The starting design is an antibody Fv that sits across two loops of a DUF1934 domain-containing protein from Bacillaceae, mainly through its heavy chain.

Target: MNGHEAGIPVRLMMETVIENGQQRDVHKATAPGIIYRKKDATFLKYTEVIEEAGSVNNVIKITNEGIVILRGGSVSMRQKFLIGQTTEGMYDTPYGQLWMETTTHKMNFRYNQQRNEGDLLLRYNLVLQGEDTGTFTIKMNFQEA

Starting design: VH: QVQLQESGPGLVKPSETLSLTCTVSGFSVSKYDLHWVRQAPGKGLEWLGVILPGGPTFYNTPFTSRLTISVDTSKNQFSLKLSSVTAADTAVYYCARADNYIILHWGQGTLVTVSS VL: EIVLTQSPDFQSVTPKEKVTITCRASQSVEDKLHWYQQKPDQSPKLLIKHASTRLSGIPSRFSGSGSGTDFTLTINSLEAEDAATYYCQQLYGSPLTFGQGTKLEIK

Modelled complex:
Amino acid sequence: MNGHEAGIPVRLMMETVIENGQQRDVHKATAPGIIYRKKDATFLKYTEVIEEAGSVNNVIKITNEGIVILRGGSVSMRQKFLIGQTTEGMYDTPYGQLWMETTTHKMNFRYNQQRNEGDLLLRYNLVLQGEDTGTFTIKMNFQEA
Amino acid sequence: QVQLQESGPGLVKPSETLSLTCTVSGFSVSKYDLHWVRQAPGKGLEWLGVILPGGPTFYNTPFTSRLTISVDTSKNQFSLKLSSVTAADTAVYYCARADNYIILHWGQGTLVTVSS
Amino acid sequence: EIVLTQSPDFQSVTPKEKVTITCRASQSVEDKLHWYQQKPDQSPKLLIKHASTRLSGIPSRFSGSGSGTDFTLTINSLEAEDAATYYCQQLYGSPLTFGQGTKLEIK
Repeated sequence: MNGHEAGIPVRLMMETVIENGQQRDVHKATAPGIIYRKKDATFLKYTEVIEEAGSVNNVIKITNEGIVILRGGSVSMRQKFLIGQTTEGMYDTPYGQLWMETTTHKMNFRYNQQRNEGDLLLRYNLVLQGEDTGTFTIKMNFQEA
Repeated sequence: QVQLQESGPGLVKPSETLSLTCTVSGFSVSKYDLHWVRQAPGKGLEWLGVILPGGPTFYNTPFTSRLTISVDTSKNQFSLKLSSVTAADTAVYYCARADNYIILHWGQGTLVTVSS
Repeated sequence: EIVLTQSPDFQSVTPKEKVTITCRASQSVEDKLHWYQQKPDQSPKLLIKHASTRLSGIPSRFSGSGSGTDFTLTINSLEAEDAATYYCQQLYGSPLTFGQGTKLEIK
């Protein structure tokens, strides 16, 4: 092994529900991805392709302590989730930096390693630059491709 | 069909506030980066600012004290307010939508003249 | 602020000729440089994104090249309908800036 870790191809099905006051938005997507384990962490990687605008790389790191979501490409973002806590983050965009506060309400990850399938649930409130942007619920299912 | 349309008064007196509304169709104002760009007669394009999903704004440096961009999700509109205008603020004003940091969809533009 | 300087400011050209417009950035913008066409009394239209990627529906006579600080828009075999003002634009860093424009007229 030359230090390279190969992942297992998976198919992801994702749903994000955003609730802000009386507004409720639902986003659904599917994407190919890769799941791999490294020491005490599980990593889930996928790329979102936005028509005419480019792509955004996503890495979800899951540990016993919490979850970290990294986005890279046109932006640089690190968002940390610790159950029952408010964590700070930074979202670097071409327009400038955004200060983030994430308050995690629900966090659950289930991975059947024998079948290479599972699911992820995150529910959190997001404050950007001091403004409450709503409550986010992310549901993700993955299975071996 | 993604469409954007500017509306507002075509004439504004000096020292008053220029106020424009962009009405959109084919998408939700809450989901995209929304820009205002202007063009003085016979001149080039000048970026004014952007509002992001969730409400954060970024303004071009000369406008930080005078410019407000806001969203009204119930009407599917976003707006521009530019206070303390002078003749130098006479321009065609464009609203626009960006996809992944690239401005792709433009309104038709509306001329605003600042004159006594 | 990242300044974009276009050359030339104005050019009167014969149909079927090749036209080259340059855009120089005051600092590297990597490939975050885009080209817009604006015909008289119209809003701008995106032609080329990320220095060299032509949008769907844009004629193949338009091409873009460059990276970092030096960029070129090329029109191979100019058509009468290409009479317009052309702008480069960057969003590598805030504020978003445009070049001053290059006006093309047909002889």

Residues are numbered sequentially along each chain. Target Y95 is hydrogen-bonded by heavy D33 and H35 and surrounded by heavy V50, L52, F58 and Y101 and light L91 and S94. At the other loop, heavy N100 meets target I50 and A53, and light K49 forms a salt bridge with target E52. All structures and binding effects here are computed and would need confirming by experiment.

The first variant, heavy P53A/Y101F, leaves predicted binding essentially unchanged, so the starting design remains the parent. Phenylalanine keeps the tyrosine's contacts with target S74, V75 and T93 to Y95, suggesting that the hydroxyl adds little. Heavy P53 only grazes target L128.

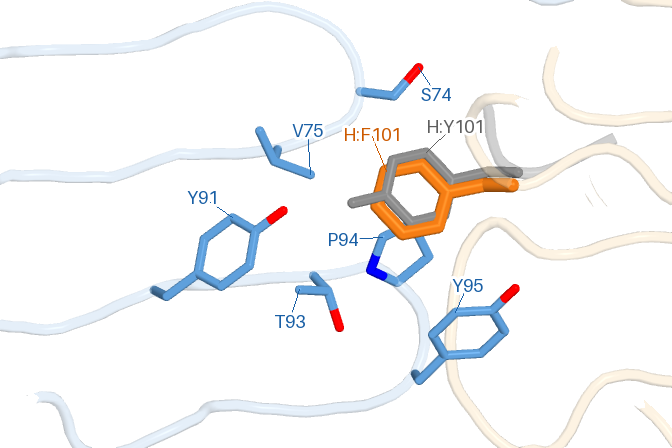
Heavy Y101F near target V75, P94 and Y95, with the old side chain gray, the new one orange and target residues blue. In every panel, a dashed line is a polar contact in that particular model; only those that persist from model to model count as bonds in the text.

Heavy S30N/P56W/N100L is computed to be unfavorable. Heavy L100 touches only target A53, losing the asparagine's hydrogen bond to that backbone and its contact with target I50. Tryptophan reaches the same target residues as proline, L98 and L128, and heavy position 30 is peripheral.

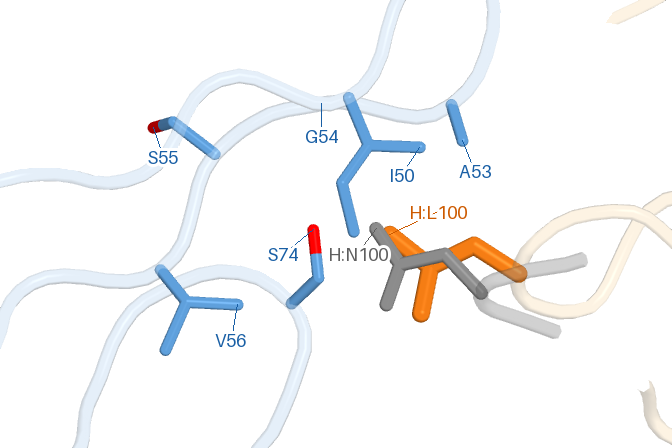
Heavy N100L beside target I50, A53 and V56.

With heavy N100L and light S94I, predicted affinity rises, and this variant becomes the parent. Here the leucine lies against target I50, A53 to V56 and S74, a largely nonpolar patch that plausibly suits it better than an amide. Light I94 stays against target Y95 without the serine's hydrogen bonds. The differing results with heavy N100L suggest that its companion changes matter.

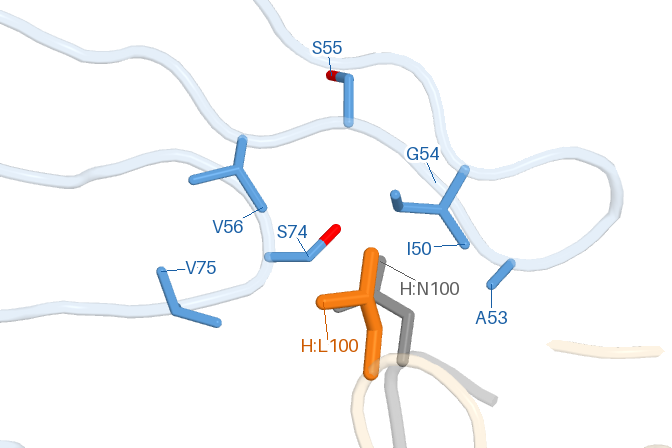
Heavy N100L among target I50, A53, V56 and V75.

Heavy L100V/Y101N with light G93S sharply reduces predicted binding. The complex cannot be modelled reliably, so the new contacts are unknown. Shortening both CDR-H3 side chains may loosen the hold on both target loops at once.

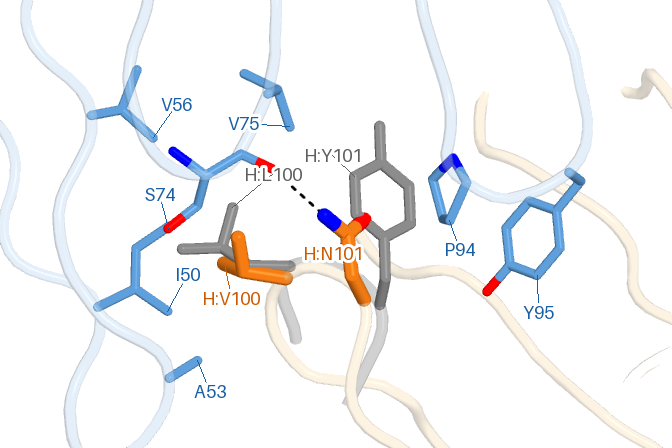
Heavy L100V/Y101N with target I50, A53, P94 and Y95.

Heavy S28T/P56N/Y101V is predicted to be roughly neutral and is not kept. Valine retains target P94 and Y95 but loses V75, T93 and a hydrogen bond to Y91. Heavy N56 gains a hydrogen bond to the target L128 backbone, which might compensate, while heavy T28 stays at the margin.

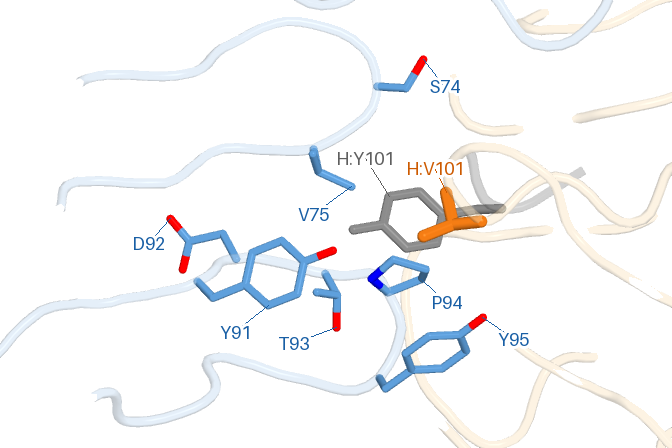
Heavy Y101V near target Y91, P94 and Y95.

For heavy F58Y/L104K, predicted affinity falls steeply. Heavy Y58 keeps target Y95 but loses L98, and the lysine trades packing against target E52 and A53 for a salt bridge with E52. Light K49 and S56 lose hydrogen bonds to that loop, so the new charge pair may not repay the disruption around it.

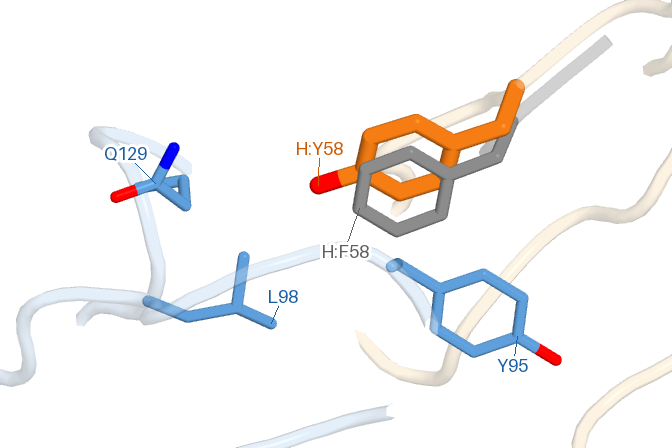
Heavy F58Y beside target Y95, L98 and Q129.

Heavy S28G/G54T is expected to be a weaker binder. Threonine adds packing against target L128 and T133, and glycine gives up only glancing contact with target D25 and H27. These contacts do not explain the decline.

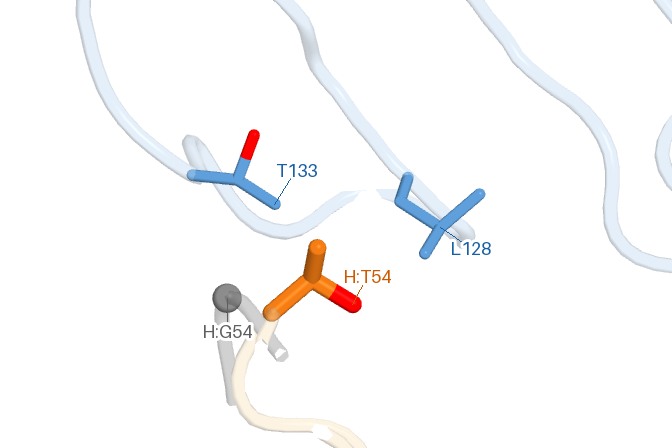
Heavy G54T with target L128 and T133.

Heavy I102F with light K49E is predicted to be strongly deleterious, and no dependable binding mode emerges. In the parent, heavy I102 rests on target A53 and light K49 hydrogen-bonds to the backbone of target E52 and A53. Glutamate cannot donate those bonds and may repel target E52, while the ring may crowd the loop.

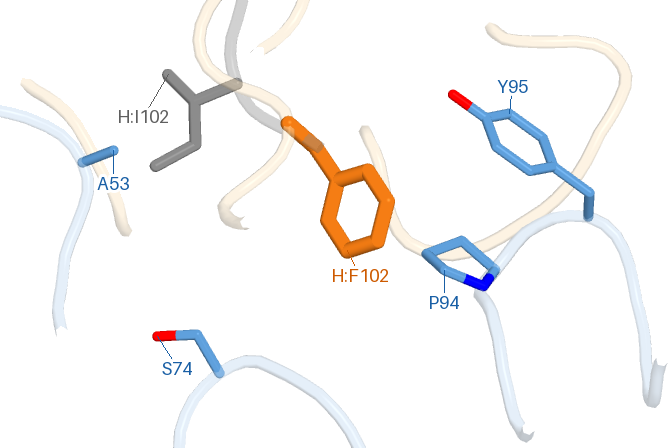
Heavy I102F, overlaid on the parent's pose, near target A53, S74 and Y95.

Predicted binding is reduced by heavy Y101S with light I94F. Of the tyrosine's partners, serine keeps only target P94, and phenylalanine merely brushes target Y95 where isoleucine packs against it. Both changes appear to leave target Y95 less enclosed.

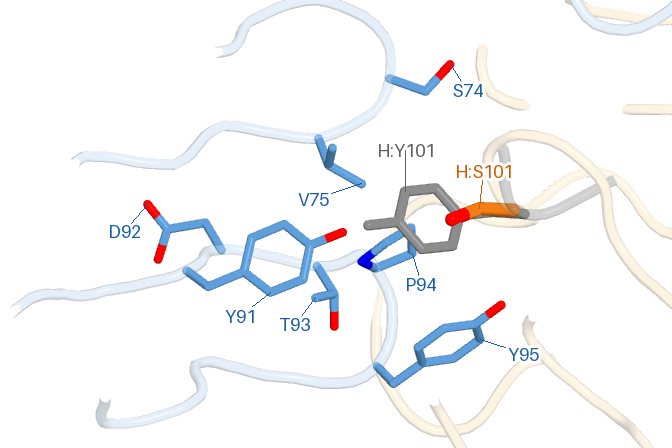
Heavy Y101S beside target V75, Y91, P94 and Y95.

Combining heavy S28L with light I94W is computed to be unfavorable. Tryptophan contacts target Y95 and makes a backbone hydrogen bond with P94, and the leucine stays peripheral. The cost may lie at target A53, which loses packing from heavy L104 and a hydrogen bond from light K49.

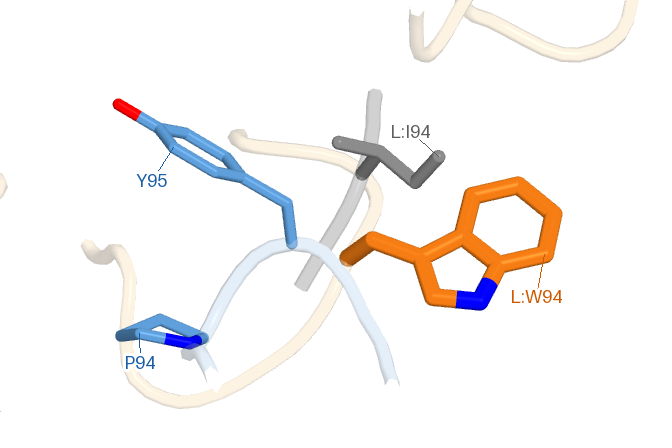
Light I94W with target P94 and Y95.

Heavy D33L/F58Y/Y101L is expected to be a much weaker binder, and its placement is uncertain. All three positions touch target Y95 in the parent. The leucine side chains cannot replace the hydrogen bonds to target Y95 and Y91, although no single change can be blamed.

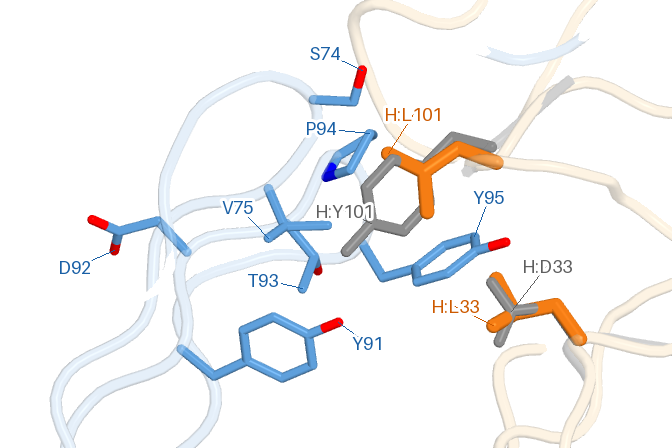
Heavy D33L/Y101L, overlaid on the parent's pose, near target Y91, P94 and Y95.

With heavy L100H and light L55N, predicted affinity falls. Histidine keeps target I50 and A53 but loses G54 to V56 and S74, suggesting that a polar ring fits this patch less well than leucine. Light position 55 only skims target E52 either way.

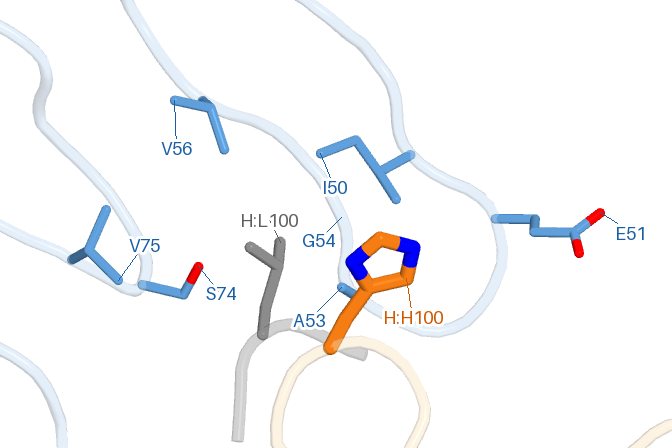
Heavy L100H among target I50, A53, V56 and S74.

Heavy K31G/D99P is predicted to be beneficial and becomes the parent. Glycine gives up contact with target H27, position 99 shifts from target I50 to E51, and heavy R97 gains a salt bridge with target E51. Removing a negative charge beside this acidic loop may help, as may stiffening CDR-H3 with proline.

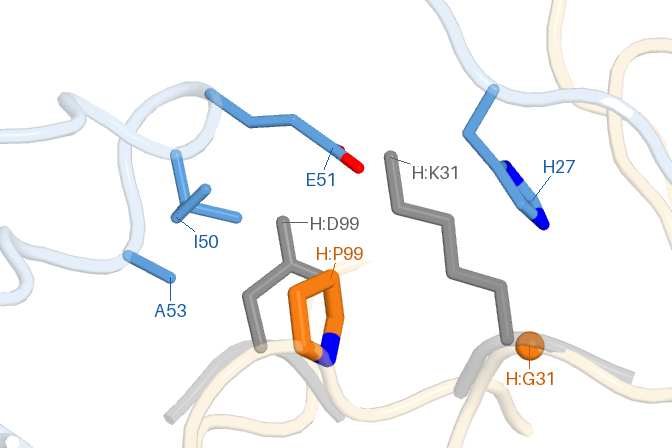
Heavy K31G/D99P with target H27, I50, E51 and A53.

Heavy G54L with light S56Y/Y92L improves predicted binding, and all three changes carry forward. Where glycine hardly reaches the target, heavy L54 lies against target L128, T133 and F136, and heavy H35 regains its hydrogen bond to target Y95. Light Y56 keeps a backbone hydrogen bond to target E52, and light L92 remains marginal. The added hydrophobic packing is a likely contributor, though it is not tested alone.

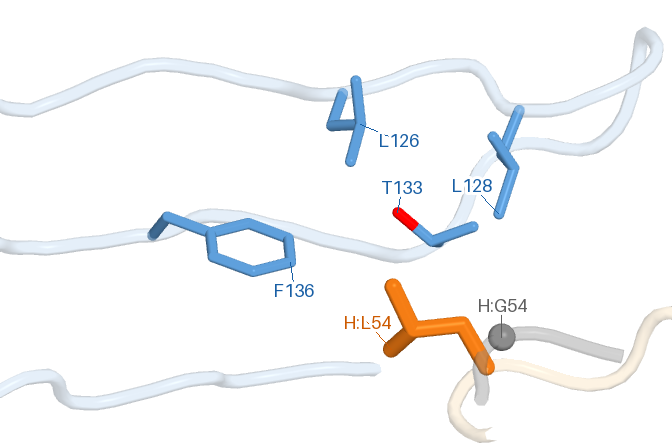
Heavy G54L beside target L126, L128, T133 and F136.

Heavy L100F with light Y56F is computed to be highly unfavorable. Heavy F100 covers much the same patch as leucine, but light F56 loses the hydrogen bond to target E52, and target A53 loses packing from heavy I102 and its hydrogen bond from light K49. The bulkier residue at heavy 100 may push this loop away from its partners.

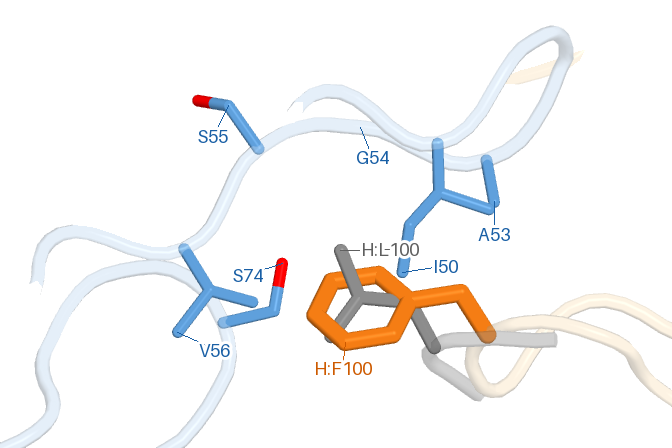
Heavy L100F near target I50, A53, V56 and S74.

Predicted affinity falls sharply for heavy V50K/F58Y with light L55Y, which yields no trustworthy complex. In the parent, heavy V50 and F58 flank target Y95 and light L55 touches target E52. Burying a lysine charge beside target Y95 is one plausible cause.

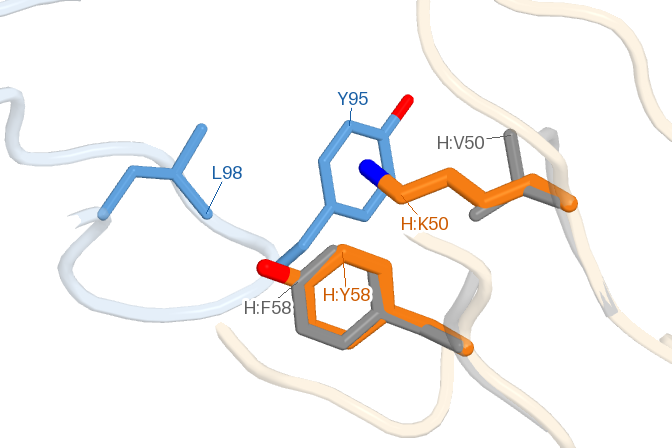
Heavy V50K/F58Y, overlaid on the parent's pose, with target Y95 and L98.

The best design carries heavy K31G/G54L/D99P/N100L and light S56Y/Y92L/S94I. Its interface is modelled with confidence, and it is expected to be a much stronger binder than the starting design.

Final design: VH: QVQLQESGPGLVKPSETLSLTCTVSGFSVSGYDLHWVRQAPGKGLEWLGVILPLGPTFYNTPFTSRLTISVDTSKNQFSLKLSSVTAADTAVYYCARAPLYIILHWGQGTLVTVSS VL: EIVLTQSPDFQSVTPKEKVTITCRASQSVEDKLHWYQQKPDQSPKLLIKHASTRLYGIPSRFSGSGSGTDFTLTINSLEAEDAATYYCQQLLGIPLTFGQGTKLEIK

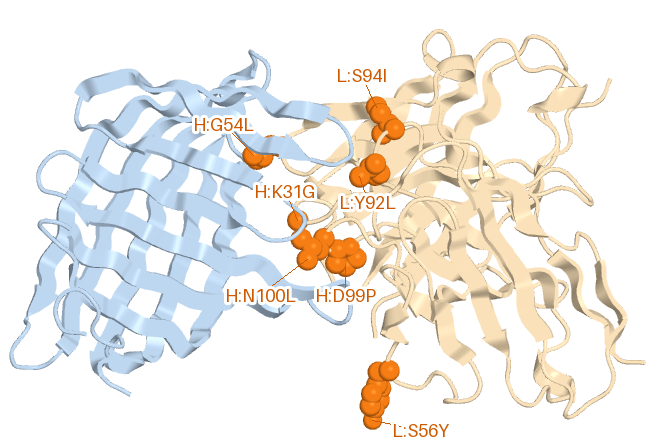
The whole final complex, with the target pale blue, the binder pale orange and side chains that differ from the start as orange spheres.

The predictions favor enclosing target Y95, with hydrogen-bonding side chains at heavy 33 and 35 and nonpolar ones at heavy 50, 52 and 58 and light 91 and 94. Heavy 101 accepts tyrosine or phenylalanine, and valine in one combination. Leucine is favored at heavy 100, against target I50 and V56, and at heavy 54, against target L128 and F136. The loop bearing target E51 and E52 pairs well with basic heavy R97 and light K49 and uncharged heavy P99.

The predictions disfavor an acid at light 49, lysine at heavy 50 or 104, rings at heavy 100 or light 94, small polar residues at heavy 101, and tyrosine at heavy 58. Every variant combines several changes, so each of these preferences is an inference.